The target is the thiol:disulfide interchange protein DsbD from Acidobacteriota.

Target sequence: MTKILATLLLAAAPLMAQVSVKWENNLDAALKRAKAENKPLFVDVWAEWCPPCQMLKQKVFPTPEANQALTAYVPVSLMVEHKDRTPVKGNEGMTDRFKVTAFPTLVILDPNGKEVRRQVGAFRTGADFAAWLGSGK

Starting nanobody, numbered sequentially along its chain: EVQLVESGGGLVQAGGSLRLSCAASGFTSPTIYSGWYRQAPGKQRVVVASIYSDGSTEYPDSVKGRFTISRDNAKNTVYLQMNSLKPEDTAVYYCAKLEELPGLNARHWGQGTQVTVSS

In silico complex, binder last:
Amino acid sequence: MTKILATLLLAAAPLMAQVSVKWENNLDAALKRAKAENKPLFVDVWAEWCPPCQMLKQKVFPTPEANQALTAYVPVSLMVEHKDRTPVKGNEGMTDRFKVTAFPTLVILDPNGKEVRRQVGAFRTGADFAAWLGSGK
Amino acid sequence: EVQLVESGGGLVQAGGSLRLSCAASGFTSPTIYSGWYRQAPGKQRVVVASIYSDGSTEYPDSVKGRFTISRDNAKNTVYLQMNSLKPEDTAVYYCAKLEELPGLNARHWGQGTQVTVSS
Repeated sequence: MTKILATLLLAAAPLMAQVSVKWENNLDAALKRAKAENKPLFVDVWAEWCPPCQMLKQKVFPTPEANQALTAYVPVSLMVEHKDRTPVKGNEGMTDRFKVTAFPTLVILDPNGKEVRRQVGAFRTGADFAAWLGSGK
Repeated sequence: EVQLVESGGGLVQAGGSLRLSCAASGFTSPTIYSGWYRQAPGKQRVVVASIYSDGSTEYPDSVKGRFTISRDNAKNTVYLQMNSLKPEDTAVYYCAKLEELPGLNARHWGQGTQVTVSS
């Protein structure tokens, strides 16, 4: 005689801690990770002196919407210039590689490192950024 | 169309002077930064003088005291006065201007002017 004990536990779902994605700061490491995880890359090509770049970093990328959407990507932060305009060691040539004419330049690479989409300029909200990541464009 | 046109490069003996000019046209938004960069063969392009919107200037130690950036806003022109030139100053010199646009900073370059300092 199997007694089915139906315990109705209305467990309040815990308030989920915001997902916080791990950023790479080196393109070669990010490409290796992207291939291993079979994920596309999201690449932020930026400069320390660039106020729209700082706004993305401070107000857009930390949002729940941005972090949730970025879970599908290997995110890469490529700072190419210090505040005094000197090149960041290890990221020499990235401005040329991505043909950057304005900051920030945001790039989606496939898992093999082929560019599939770009946006020049900052999104103002995490929701707009997440929508762009999800558009498949 | 934004254009930056450098002039004033050439061949000069060590210890000599040159004055570079950068004439700007086609900007429709504020320019918040102007600078001079140089690139020697096989080297990265590096900043040698900066002038900010508030008029403040900045130089790396390698040229400080020898190079002076200035501007004439009425002519939309930025200058680089180069004194006490050394063979190590031999490079292509580029003017750069930073345009402030909604959500982005666009950097514009000229095509460059050659400076050659003979010993």

All structures and changes in binding described here come from computation, not experiment.

## Design 1: A106→L

A106, in the nanobody's CDR3 loop, only grazes the target's T101 and A102. Leucine here is predicted to weaken binding sharply. No reliable binding pose emerges, perhaps because there is too little room for the larger side chain.

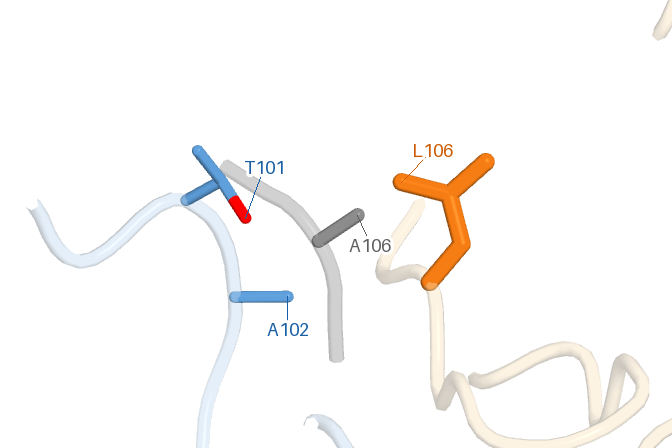
A106→L beside target T101 and A102, with the old side chain gray, the new one orange and target residues blue. Here and below, any dashes link polar atoms that lie close in one sampled model; the description keeps to bonds found in a majority of the models.

## Design 2: Y33→E/Y52→N/L98→K

In the starting nanobody, Y33 rests against target R85, Y52 brushes the same arginine, and L98 lies against target W49. The triple mutant is a far poorer predicted binder. It cannot be placed with confidence; lost packing is a plausible cause, but no single mutation can be blamed.

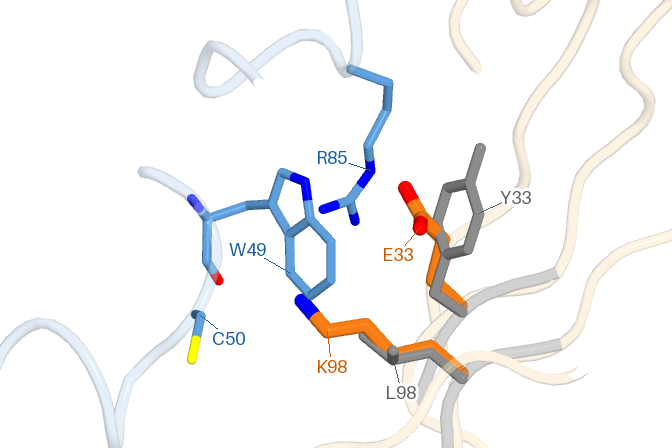
L98→K and Y33→E overlaid on the earlier pose, near target W49, C50 and R85.

## Design 3: L104→D

The binder's L104 sits against target V120 and G121. The calculation strongly disfavors aspartate and finds no convincing complex. A charged group probably pays too much to shed its water against this nonpolar patch.

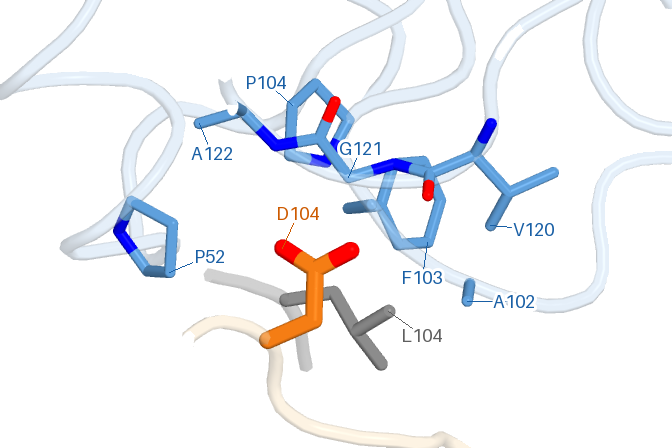
L104→D overlaid on the earlier pose, with target V120, G121 and their neighbors.

## Design 4: L98→S/G103→K/L104→N

Within CDR3, L98 touches target W49, G103 makes a backbone hydrogen bond with target A122, and L104 covers target V120 and G121. With all three replaced, the modelled interface deteriorates badly. The pose becomes uncertain, which could reflect losing the hydrophobic leucines, the flexible glycine, or both.

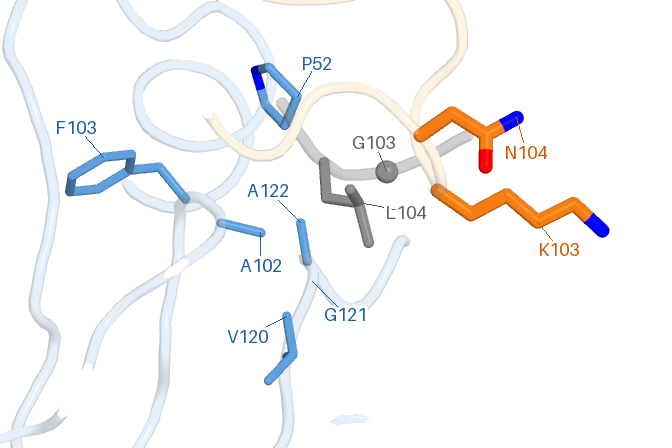
L104→N and G103→K on the earlier pose, near target V120, G121 and A122.

## Design 5: Y33→F/G103→T/L104→I

Y33, the CDR1 residue against target R85, loses its hydroxyl, while G103 and L104, along target V120 to A122, both become beta-branched. Predicted binding is much weaker, with no dependable pose. Branching next to the backbone may strain CDR3, though the three effects cannot be separated.

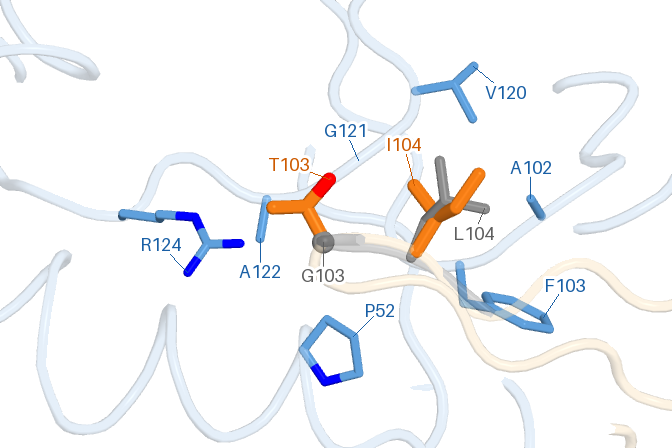
G103→T and L104→I, with target residues including V120, A122 and R124.

## Design 6: L98→D

Still on the starting sequence, this mutation puts a negative charge where L98 meets target W49. The modelled interface improves, and this becomes the working design.

D98 keeps the contact with W49 and adds a salt bridge to target R85, the likely source of the gain. Unlike at position 104, aspartate has a positive partner within reach. Elsewhere, framework V47 now touches target T86, and the binder's R107 sits near the like charge of target R85.

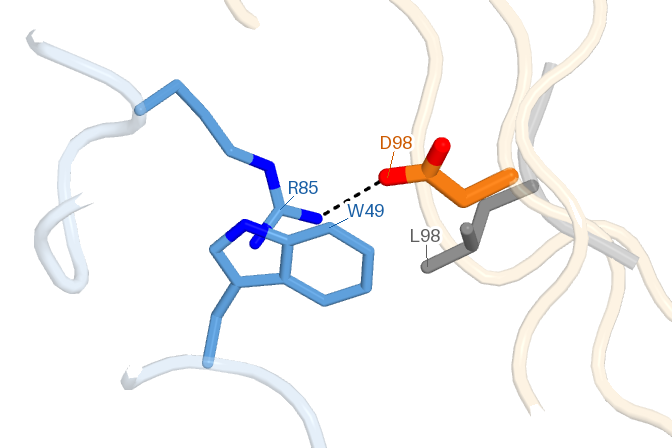
L98→D with target W49 and R85.

## Design 7: L104→I

The binder's L104, still against target V120 and G121, is exchanged for its isomer. The result is a poorer predicted binder than the working design. I104 touches the same residues, and binder N105 even gains contact with target P52, so the contacts do not explain the loss.

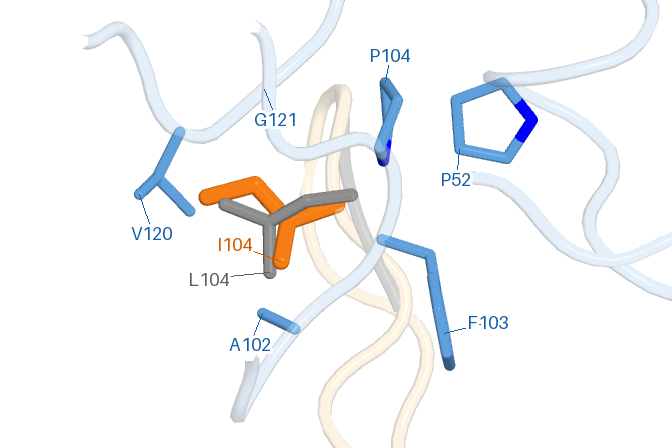
L104→I facing target V120, G121 and nearby residues.

## Design 8: L104→Y

An aromatic ring replaces the same leucine over target V120 and G121. Predicted binding is essentially unchanged, and the working design keeps leucine. Y104 retains both contacts and also reaches target A102, which suggests that the site accommodates tyrosine without rewarding it.

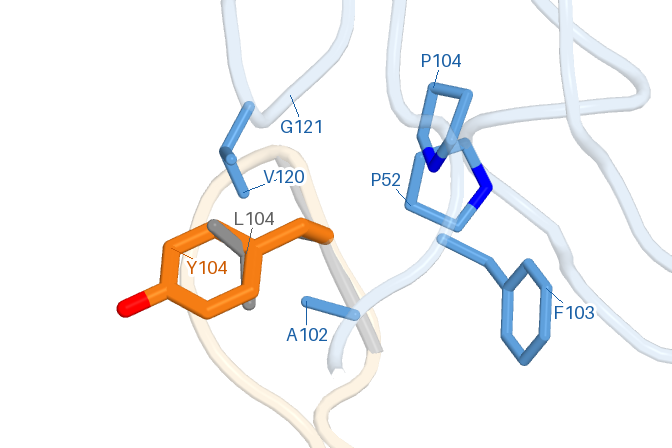
L104→Y among target residues including A102, V120 and G121.

## Design 9: E58→K

E58, in CDR2, makes only glancing contact with target D84. Reversing its charge is heavily disfavored by the calculation, and no trustworthy pose remains. So light a contact hardly explains this. One possibility is repulsion from the target's K83 and R85, which flank D84.

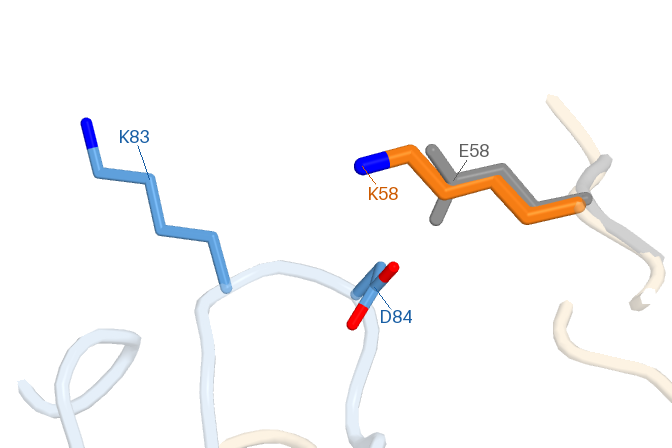
E58→K superimposed on the earlier pose, beside target K83 and D84.

## Design 10: L104→W

Tryptophan takes the place of the binder's L104 against target V120 and G121. The modelled interface deteriorates. W104 touches target A102 and G121 but loses V120, so its double ring may fit this surface less well than leucine or tyrosine.

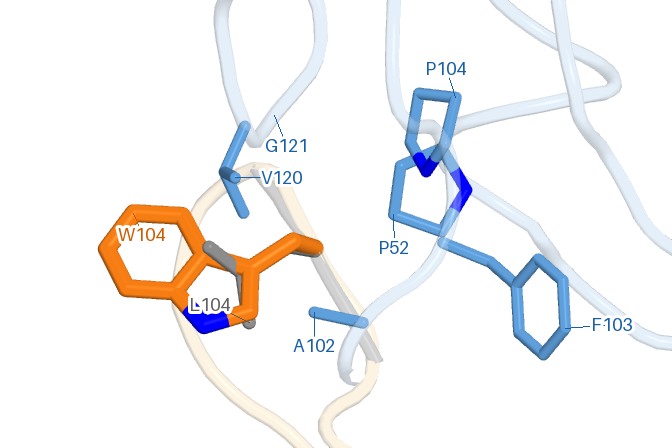
L104→W with target A102, V120, G121 and their surroundings.

## Design 11: R107→H

R107 in CDR3 forms a salt bridge with target E81 and a backbone hydrogen bond with target T101, while lying close to the positive target R85. Histidine is predicted to weaken binding greatly.

H107 keeps the backbone bond and leans on target W49 and F103, and the binder's Y37 and V46 pick up target E81 and P87, respectively. The salt bridge is gone, however, and it appears to be worth more than the added packing and any relief from repulsion.

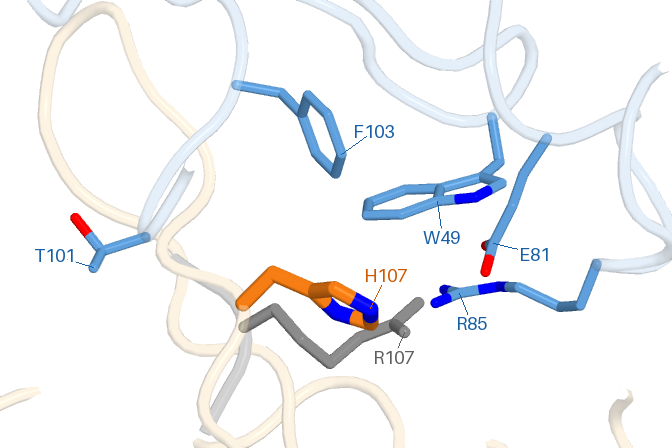
R107→H amid target W49, E81, R85, T101 and F103.

## Design 12: N105→M

In the working design, N105 of CDR3 touches target W49 and hydrogen-bonds through its backbone to target F103. Methionine makes a better predicted binder and is carried forward alongside D98.

M105 preserves both interactions and extends across target C50, P51 and P52. This stretch is largely nonpolar, so a hydrophobic side chain probably suits it better than a short, polar amide.

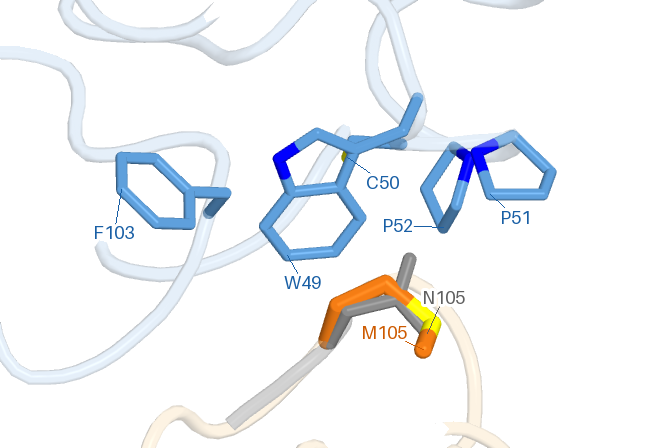
N105→M against target W49, C50, P51, P52 and F103.

## Design 13: T31→V/L104→Y/M105→I

T31 in CDR1 has no lasting contact with the target. In CDR3, L104 meets target V120 and G121, and M105 spans target W49 to P52. The calculation favors the combination, which becomes the working design.

V31 also makes no steady contact. Y104 lies against target A102 and V120, while I105 holds target W49, P51 and P52 and the backbone bond to F103, giving up C50. Tyrosine alone was neutral earlier, so the gain may come from the other mutations or from how neighboring side chains fit together.

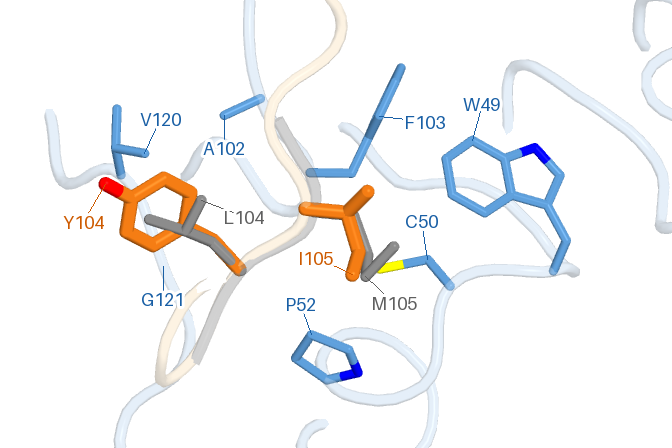
M105→I and L104→Y, with target residues including W49, P52, A102 and V120.

## Design 14: Y52→L/D98→M/R107→H

Y52 in CDR2 skims target K83, D84 and R85, while the binder's D98 and R107 form salt bridges with target R85 and E81. Predicted binding falls steeply, and the nanobody has no well-defined placement. Removing both charge pairs is a likely cause, consistent with the cost of R107→H alone.

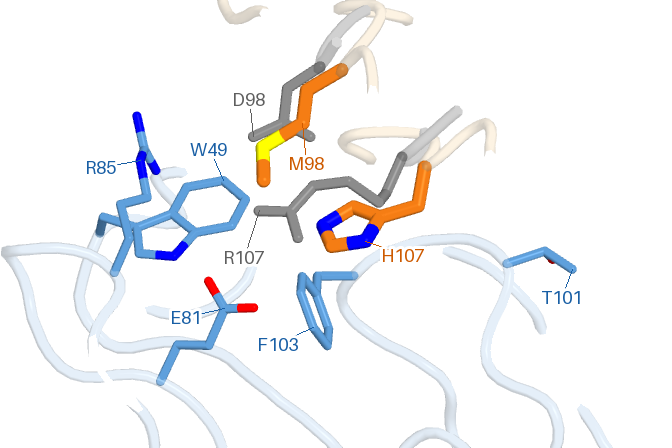
R107→H and D98→M near target W49, E81, R85, T101 and F103.

## Design 15: Y33→V/Y52→F/I105→L

The binder's Y33 leans on target R85, Y52 lightly meets target K83 to R85, and I105 covers target W49, P51 and P52. Together, these mutations are predicted to weaken binding.

V33 touches target W49 and R85, F52 settles against R85, and L105 trades target P51 for C50 while keeping its backbone bond. The binder's I32 also reaches target P51, and its Y37 and S50 engage target R85. These contacts offer no clear reason for the loss, a reminder that touching more residues need not mean fitting better.

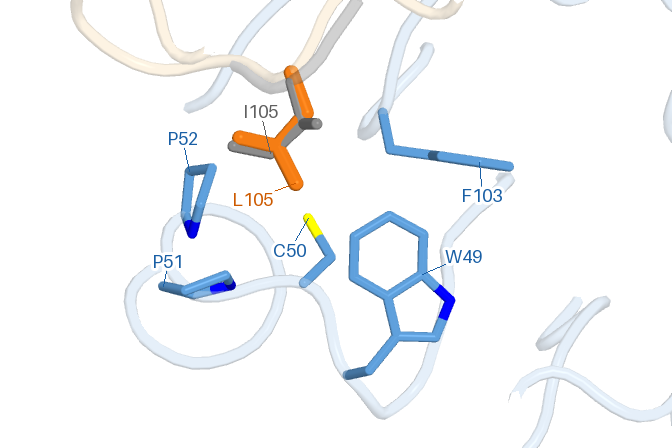
I105→L beside target W49, C50, P51, P52 and F103.

## What the predictions favor

The best of the series is design 13, which carries T31→V/L98→D/L104→Y/N105→I and is a far better predicted binder than the starting nanobody.

Final sequence: EVQLVESGGGLVQAGGSLRLSCAASGFTSPVIYSGWYRQAPGKQRVVVASIYSDGSTEYPDSVKGRFTISRDNAKNTVYLQMNSLKPEDTAVYYCAKDEELPGYIARHWGQGTQVTVSS

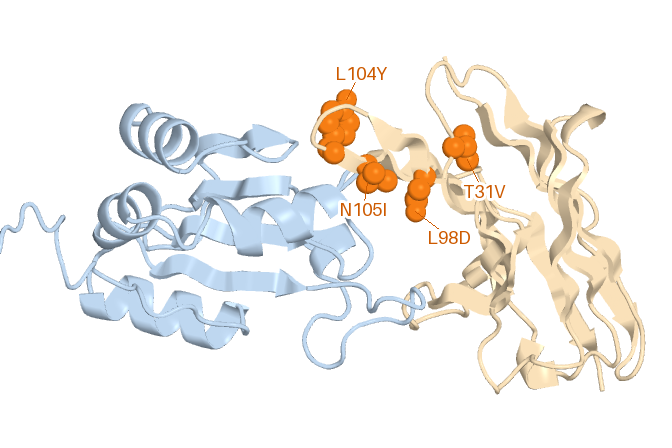
The final complex, with the target pale blue, the binder pale orange and side chains that differ from the start as orange spheres.

CDR3 carries much of this confidently modelled interface, with backbone hydrogen bonds from G103, I105 and R107 to target A122, F103 and T101. Outside it, the binder's Y33, Y37, Q44, V46, V47 and E58 meet target loop residues between E81 and E92.

The predictions favor complementary charges: aspartate at binder position 98 for target R85, and arginine at 107 for target E81. At 105 they favor a hydrophobic side chain over target W49, P51 and P52, either methionine or, in the final combination, isoleucine. At 104 they prefer leucine or tyrosine against target V120, and hydrophobicity alone is not enough, since isoleucine and tryptophan both fare worse.

The single changes they disfavor most are aspartate at binder position 104, leucine at 106, lysine at 58 and histidine at 107. Keeping the binder's Y33, Y52 and G103 also looks prudent, although these were only changed alongside other residues.